# Editing a minibinder against a SiaC family protein

The target was a SiaC family regulatory phosphoprotein domain-containing protein from Synechococcales, possibly a single domain of it. Its site was mostly helical, mixing hydrophobic and charged side chains beside a few loop residues.

Target sequence: MMKPPERLSDSPSVSPSSTTTSDLNLAPTSSSPYVRGDWQMGRLSMAGESYPENAHELFDQVISWVCAYLNETSKPLDVELQLAYLNTSSVRGMIEIFDAIQEASDGGRELTVTWLWDEGNHRSLEMGEEFKEDYTFPFDIRMV

Starting binder: LEDVASDIELTEFKIVKLQSKYLKEKAAKRADYGVLRSLADQIRENQDKLAALKKLYAYLAANQ

Folding the sequences together gives this model.
């Protein structure tokens, strides 16, 4: 079976269907983080505090993007998280994201999560450490 | 006082993670009863810890 040409980004004949149209961009609100899914780079970034009234609306979009990226490409995925606070519904959303990452990593996909925590925010540091304990993919914790 | 508040929040976080694991195992096609029992015990242990921390917090706040 021939490999999908979009995986390599080197289709020579017609401009391929651009994976950039599959980008995710969610502006921050007072209760929800900035989110960017960069399809071309294979990068998911989330930053801010998360306590939305409808966490399912937010996290279903992120989970859908992650799953589409992992199903439609064979490229590495790099995840960068700078989350200062998560309410319980957002914690459940993050668990779903990390579980999808773990499943893809178990299948051989190169995946890295970087958890960034601000100096003095010990709660964020400890949340990152607790998440890290549950997973086996590369999970780096850094102070900023 | 702030140390106890931080421990409360982290214990709540642990309970949410354990509850998520419990629900996933319960929904599995062939749920492992021993795993469910172990998760339930861990949830109860952390709920007891949380209650104790909340009492300590209230005591410290009242005796400041």

The binder had 64 residues, so every higher residue number belongs to the target, and every edit was in the binder. All structures and changes in binding were predicted by computation, and none was checked by measurement. Each candidate was built on and compared with the incumbent, the best design up to that point.

## 1. Lysine 21 to arginine

Lys21, on the binder's first helix, lay against target Asp134 and formed a salt bridge with it. With arginine there, the candidate ranked about the same and was set aside. Arg21 only grazed Asp134 while binder Lys17 shifted toward that residue and Ile95, perhaps compensating.

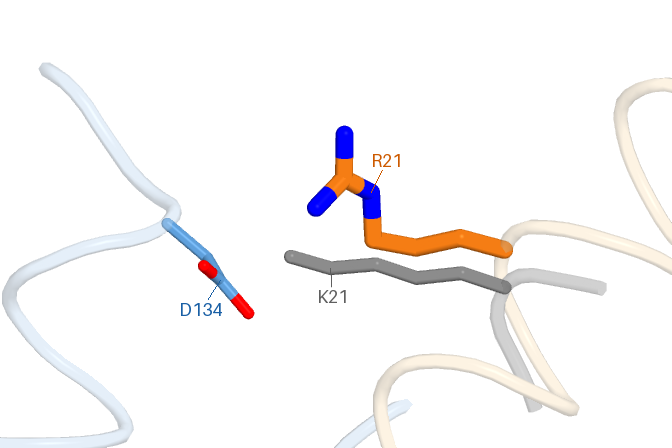
Lysine 21 to arginine beside target Asp134, with the old side chain gray, the new one orange and the target blue. In every panel, a dashed line is a polar contact in that particular model; the text follows the consensus of the predictions, so the two can differ.

## 2. Phenylalanine 13 to isoleucine and lysine 17 to asparagine

Phe13 nestled among target Val91, Met127, Glu130 and Phe131. Lys17 touched Glu130 and Phe131, hydrogen-bonded to the Glu130 backbone and formed salt bridges with Glu130 and Asp134.

This candidate ranked far lower, and it could not be placed reliably on the target. Losing an aromatic ring and a positive charge together probably undermined the interface, though their shares could not be separated.

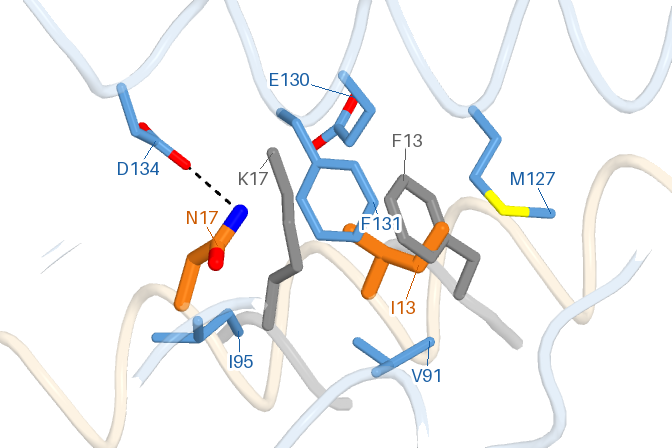
Phenylalanine 13 to isoleucine and lysine 17 to asparagine, with target Val91, Met127, Glu130, Phe131 and Asp134.

## 3. Leucine 10 to phenylalanine

Leu10 rested against target Glu126. The phenylalanine version ranked higher and became the incumbent. Its ring reached Arg123 and Glu130 as well, suggesting that a broad, flat side chain better covered the carbon stems of these charged residues. Binder Ser6 gained a backbone hydrogen bond to Arg123, while Glu9 lost its salt bridge there.

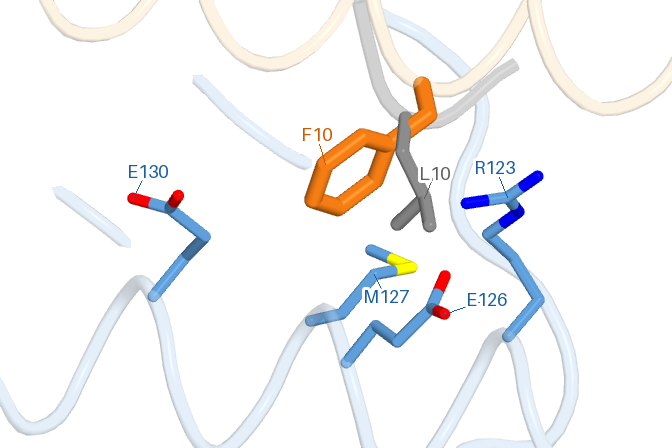
Leucine 10 to phenylalanine, with target Arg123, Glu126, Met127 and Glu130.

## 4. Glutamate 9 to asparagine

By now Glu9 only brushed target Tyr85. With asparagine, the candidate ranked far higher, and the edit was carried forward.

Asn9 lay against Tyr85 and hydrogen-bonded to it and to the Leu86 backbone. Elsewhere, binder Phe10 reached Met127 and Lys17 lost its salt bridge to Glu130. The gain may have owed more to removing a long, charged, poorly paired side chain beside the loop than to any particular new bond.

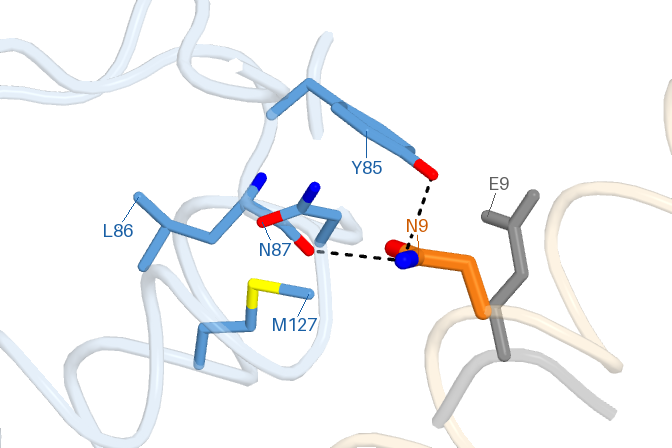
Glutamate 9 to asparagine, with target Tyr85, Leu86, Asn87 and Met127.

## 5. Lysine 14 to methionine and lysine 17 to arginine

Lys14 scarcely reached target Glu130. Lys17 still touched Glu130 and Phe131, bonded to the Glu130 backbone and paired with Asp134. Together the edits ranked higher, and both entered the incumbent.

Met14 settled against Glu130, which binder Phe10 released. Arg17 kept the backbone bond and formed salt bridges with Glu130, Glu133 and Asp134. Its broad charged group plausibly suited this acidic cluster, although neither edit was tested alone.

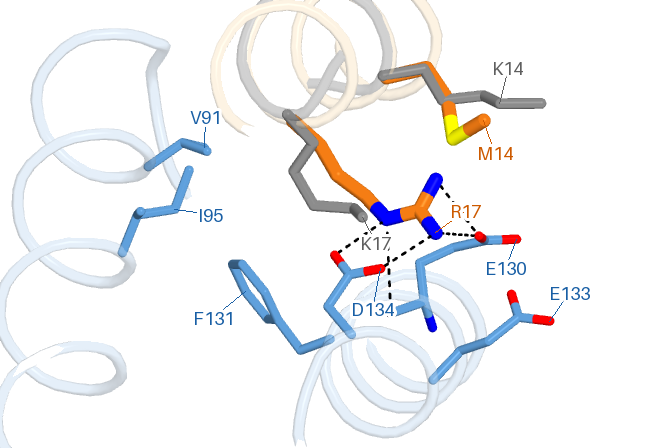
Lysine 14 to methionine and lysine 17 to arginine, with target Glu130, Phe131, Glu133 and Asp134.

## 6. Aspartate 7 to lysine and arginine 17 to tryptophan

Asp7 formed a salt bridge with target Arg123, and Arg17 engaged the acidic cluster. The candidate ranked lower. Lys7 found no lasting partner, and binder Asn9 lost its bond to Tyr85. Trp17 touched Ile95, Glu130, Phe131, Asp134 and Tyr135, but that wider coverage apparently could not repay the charge pairs lost at both positions.

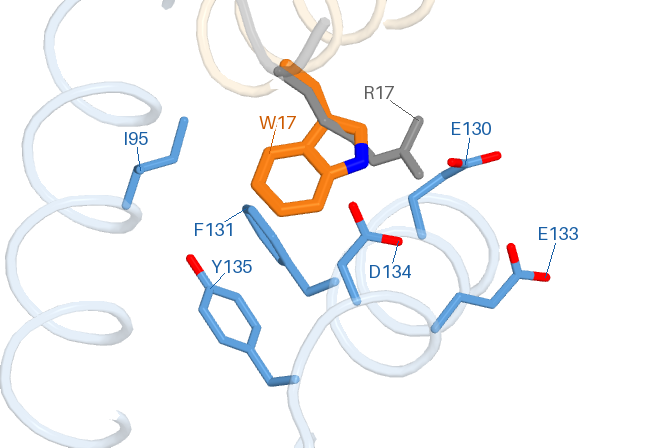
Arginine 17 to tryptophan, with target Ile95, Glu130, Phe131, Glu133, Asp134 and Tyr135.

## 7. Glutamate 12 to glutamine

Glu12 leaned on target Thr88. Glutamine ranked about level, leaving the incumbent in place. It made the same contact, which suggested that the charge mattered little there.

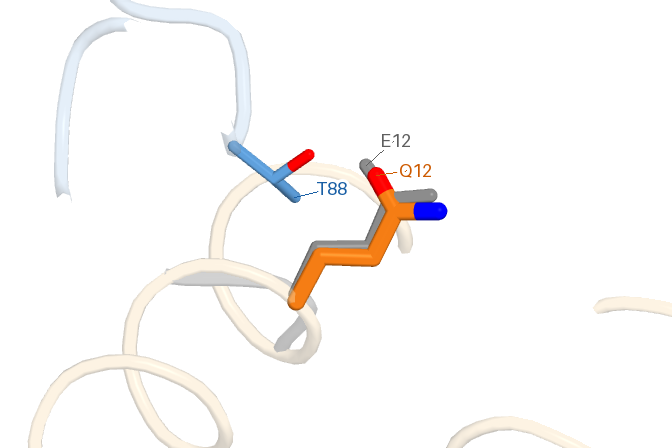
Glutamate 12 to glutamine, beside target Thr88.

## 8. Asparagine 9 to tyrosine

Asn9 hydrogen-bonded to target Tyr85 and the Leu86 backbone. Tyrosine left the ranking essentially unchanged and was not adopted. It kept the backbone bond and touched Tyr85, Arg123 and Met127, while binder Ser6 gained a backbone bond to Arg123 and Glu12 left Thr88. There seemed to be room for a ring, but no net reward.

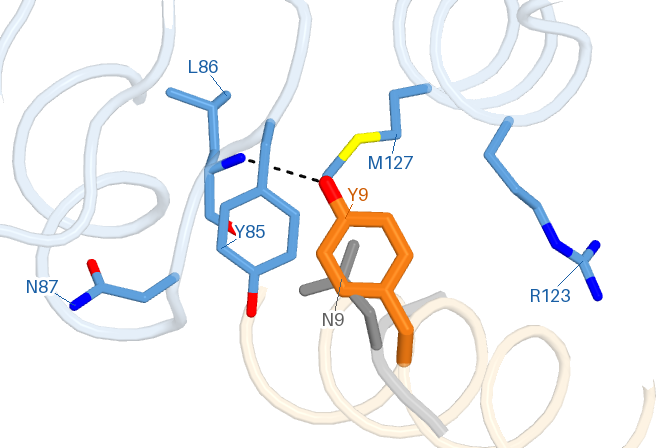
Asparagine 9 to tyrosine, with target Tyr85, Leu86, Arg123 and Met127.

## 9. Alanine 5 to leucine

Ala5 had no consistent contact with the target. This candidate ranked alongside the incumbent, which stayed. Leucine made no lasting contact either, so its added hydrophobic surface presumably went unused.

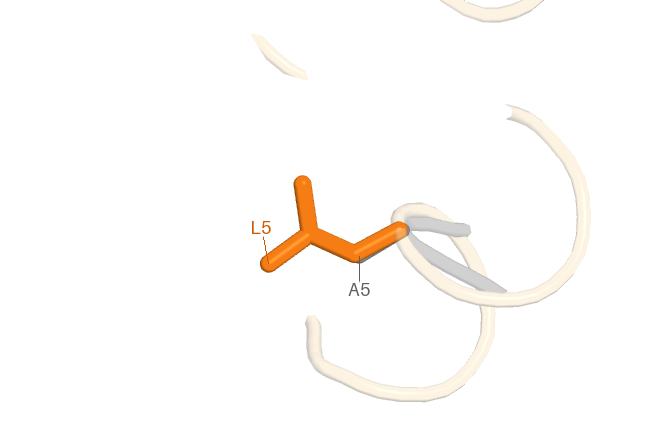
Alanine 5 to leucine, with no target residue near enough to draw.

## 10. Aspartate 7 to tyrosine and phenylalanine 10 to glutamine

Asp7 paired with target Arg123, while Phe10 covered Arg123, Glu126 and Met127. The result ranked far lower.

Tyr7 had no stable partner, and Gln10 merely skimmed Arg123 and Glu130. Binder Asn9 swung from Tyr85 to Arg123, and Met14 lost Glu130. Removing both ring and salt bridge probably loosened this end of the helix.

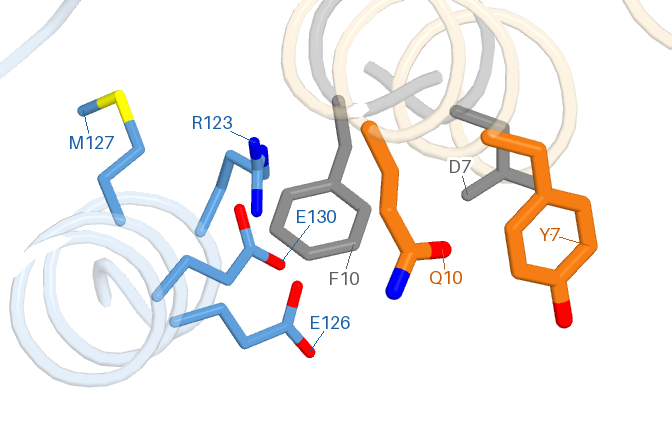
Aspartate 7 to tyrosine and phenylalanine 10 to glutamine, with target Arg123, Glu126, Met127 and Glu130.

## 11. Glutamate 12 to isoleucine and methionine 14 to tryptophan

Glu12 touched target Thr88, and Met14 touched Glu130. With both replaced, the candidate ranked far lower. The new residues kept those partners, but binder Arg17 lost its bond to the Glu130 backbone and Lys21 no longer lay against Asp134. Bulky tryptophan may have nudged the helix, though the contacts hardly explained so large a drop.

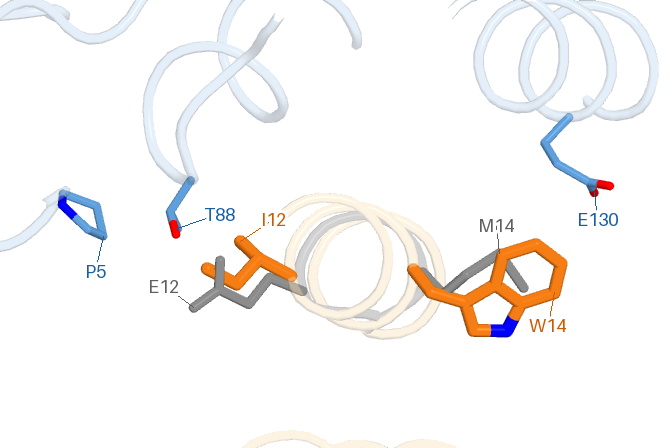
Glutamate 12 to isoleucine and methionine 14 to tryptophan, with target Pro5, Thr88 and Glu130.

## 12. Phenylalanine 13 to aspartate

Phe13 occupied the patch formed by target Val91, Met127, Glu130 and Phe131. Aspartate ranked far lower, and no dependable bound arrangement emerged. A short acid was likely a poor substitute on a largely hydrophobic surface bordered by negative charge.

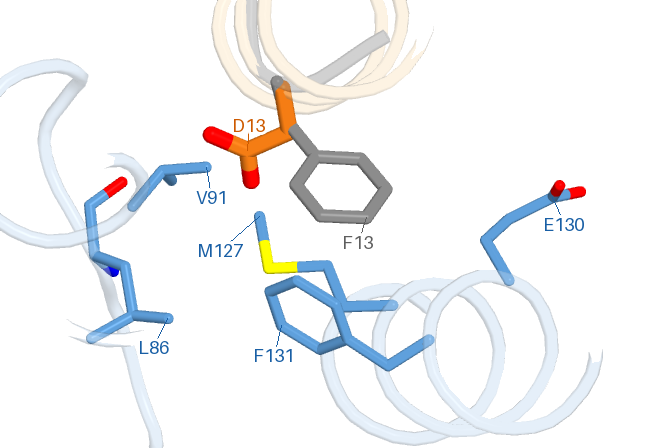
Phenylalanine 13 to aspartate, laid onto the incumbent's pose, with target Leu86, Val91, Met127, Glu130 and Phe131.

## 13. Asparagine 9 to serine

Asn9 bonded to the target loop at Tyr85 and Leu86. Serine ranked about the same and was not kept. It only brushed Tyr85, and binder Phe10 lost Met127, so asparagine's hydrogen bonds appeared dispensable.

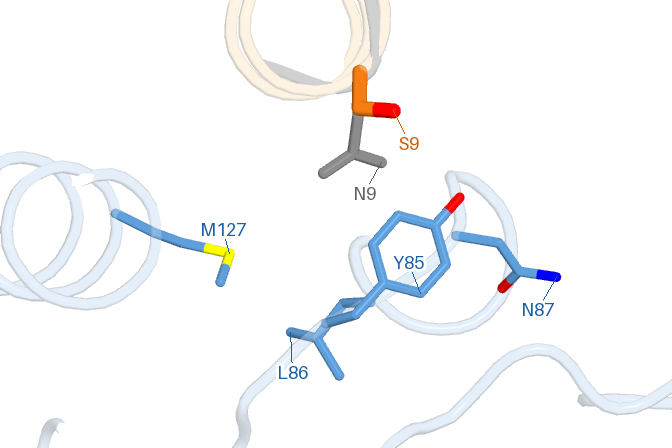
Asparagine 9 to serine, with target Tyr85, Leu86, Asn87 and Met127.

## 14. Phenylalanine 10 to serine and methionine 14 to tryptophan

Phe10 lay across target Arg123, Glu126 and Met127, with Met14 against Glu130. This pair of edits ranked far lower.

Ser10 made only glancing contacts, and Trp14 none that lasted. Binder Asp7 lost Arg123 and Asn9 lost Tyr85, although Gln19 gained a hydrogen bond to Arg92. The missing ring was a plausible cause, but tryptophan may have contributed.

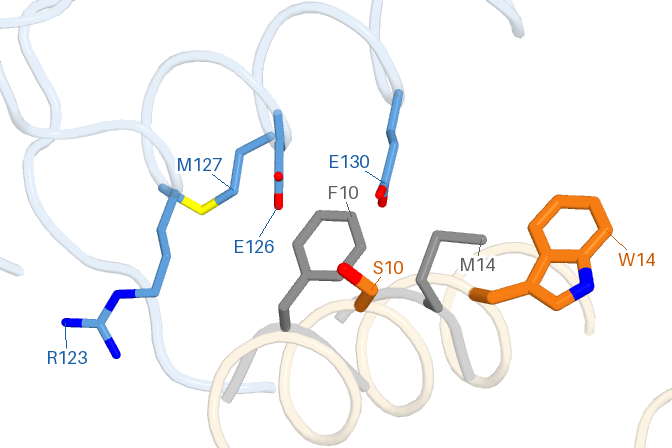
Phenylalanine 10 to serine and methionine 14 to tryptophan, with target Arg123, Glu126, Met127 and Glu130.

## 15. Serine 38 to glutamate

Ser38, on the binder's second helix, had no regular target partner. The ranking hardly moved, and the incumbent remained. Glu38 also made no steady contact, presumably lying too far away for its charge to matter.

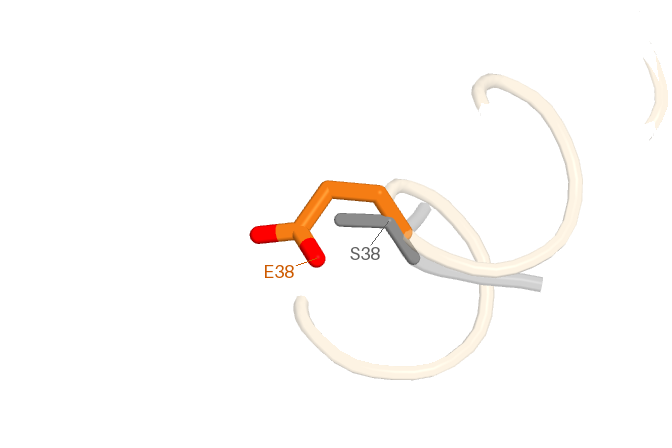
Serine 38 to glutamate, with no target residue within drawing range.

## 16. Asparagine 9 to aspartate

Asn9 offered its amide to target Tyr85 and the Leu86 backbone. Aspartate ranked roughly level and was not carried forward. It stayed against Tyr85 without the hydrogen bonds, and binder Phe10 lost Met127. Since a short acid was tolerated, glutamate's earlier disadvantage probably involved its length or shape rather than charge alone.

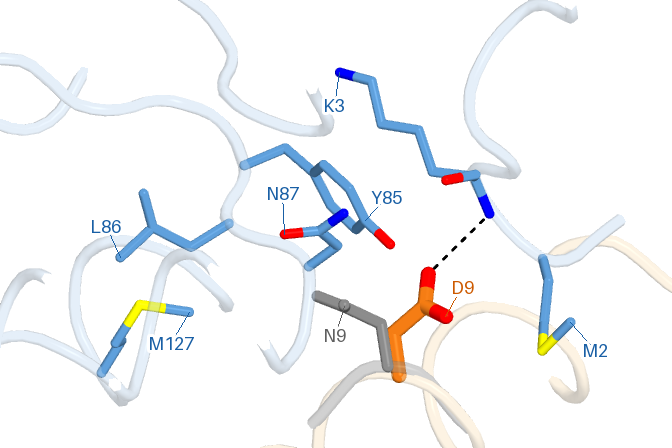
Asparagine 9 to aspartate, with target Met2, Lys3, Tyr85, Leu86, Asn87 and Met127.

## 17. Alanine 51 to valine

Ala51 sat on the second helix without a persistent target contact. Valine ranked about the same, so the incumbent stood. It gained no partner, consistent with a position outside the interface.

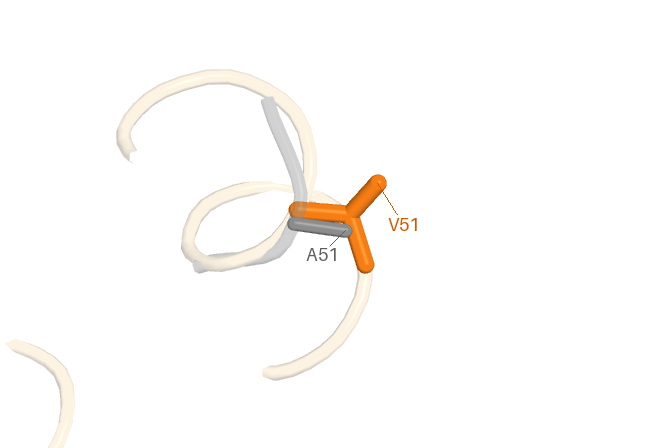
Alanine 51 to valine, with no target residue close enough to show.

## 18. Asparagine 9 to leucine and phenylalanine 10 to tyrosine

Asn9 bonded to target Tyr85 and Leu86, and Phe10 covered Arg123, Glu126 and Met127. The candidate ranked lower.

Leu9 touched Tyr85 without hydrogen bonds, Tyr10 exchanged the Met127 contact for a hydrogen bond to Glu130, and binder Glu12 left Thr88. The hydroxyl may have displaced the ring, or the loop may have disfavored a wholly nonpolar neighbor.

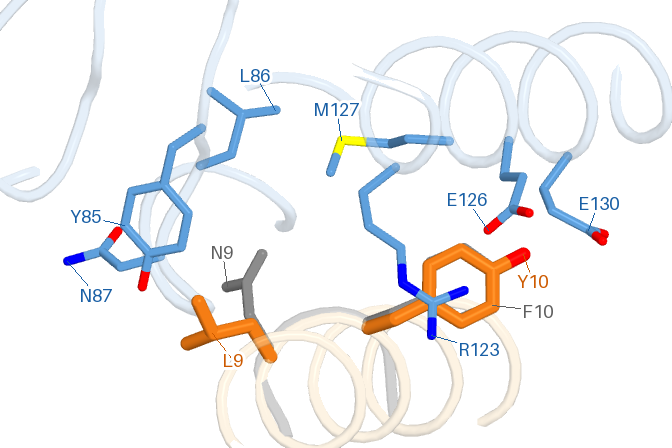
Asparagine 9 to leucine and phenylalanine 10 to tyrosine, with target Tyr85, Leu86, Arg123, Glu126, Met127 and Glu130.

## What the predictions favored

The best design was candidate 5, which ranked far higher than the start and had a confidently predicted interface. It carried glutamate 9 to asparagine, leucine 10 to phenylalanine, lysine 14 to methionine and lysine 17 to arginine.

Final binder: LEDVASDINFTEFMIVRLQSKYLKEKAAKRADYGVLRSLADQIRENQDKLAALKKLYAYLAANQ

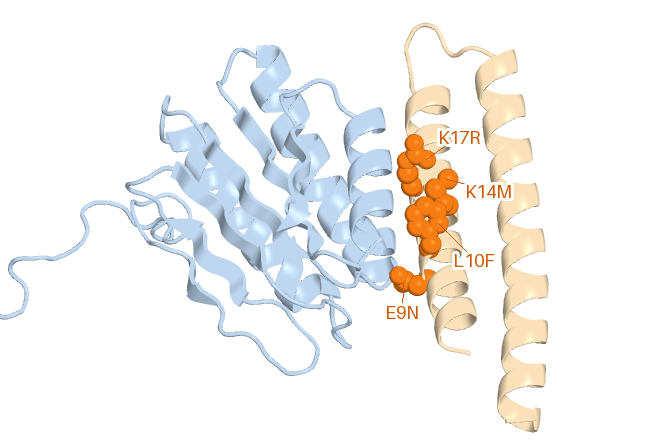
The final complex, with the target pale blue, the binder pale orange and side chains that differ from the start as orange spheres.

The binder's first helix carried the modelled interface. The predictions favored phenylalanine at 13, on the hydrophobic patch around target Val91, Met127 and Phe131, and again at 10, across Arg123, Glu126 and Met127. They also favored arginine at 17, facing the acidic cluster, together with flexible methionine at 14.

Around this core, binder Asp7 paired with Arg123, Lys21 with Asp134 and Lys24 with Asp99. Val16 rested on Thr88, Val91 and Arg92, and Ser20 on Ile95, though positions 16, 20 and 24 were never varied. Position 9 accepted asparagine, serine, aspartate or tyrosine, position 12 accepted glutamine, and the edits at 5, 38 and 51 made little difference.

The predictions argued most directly against glutamate at 9 and aspartate at 13. With less certainty, because the edits came in pairs, they also argued against replacing the ring at 10 with a smaller polar group, placing tryptophan at 14, and giving up the salt bridges at 7 and 17.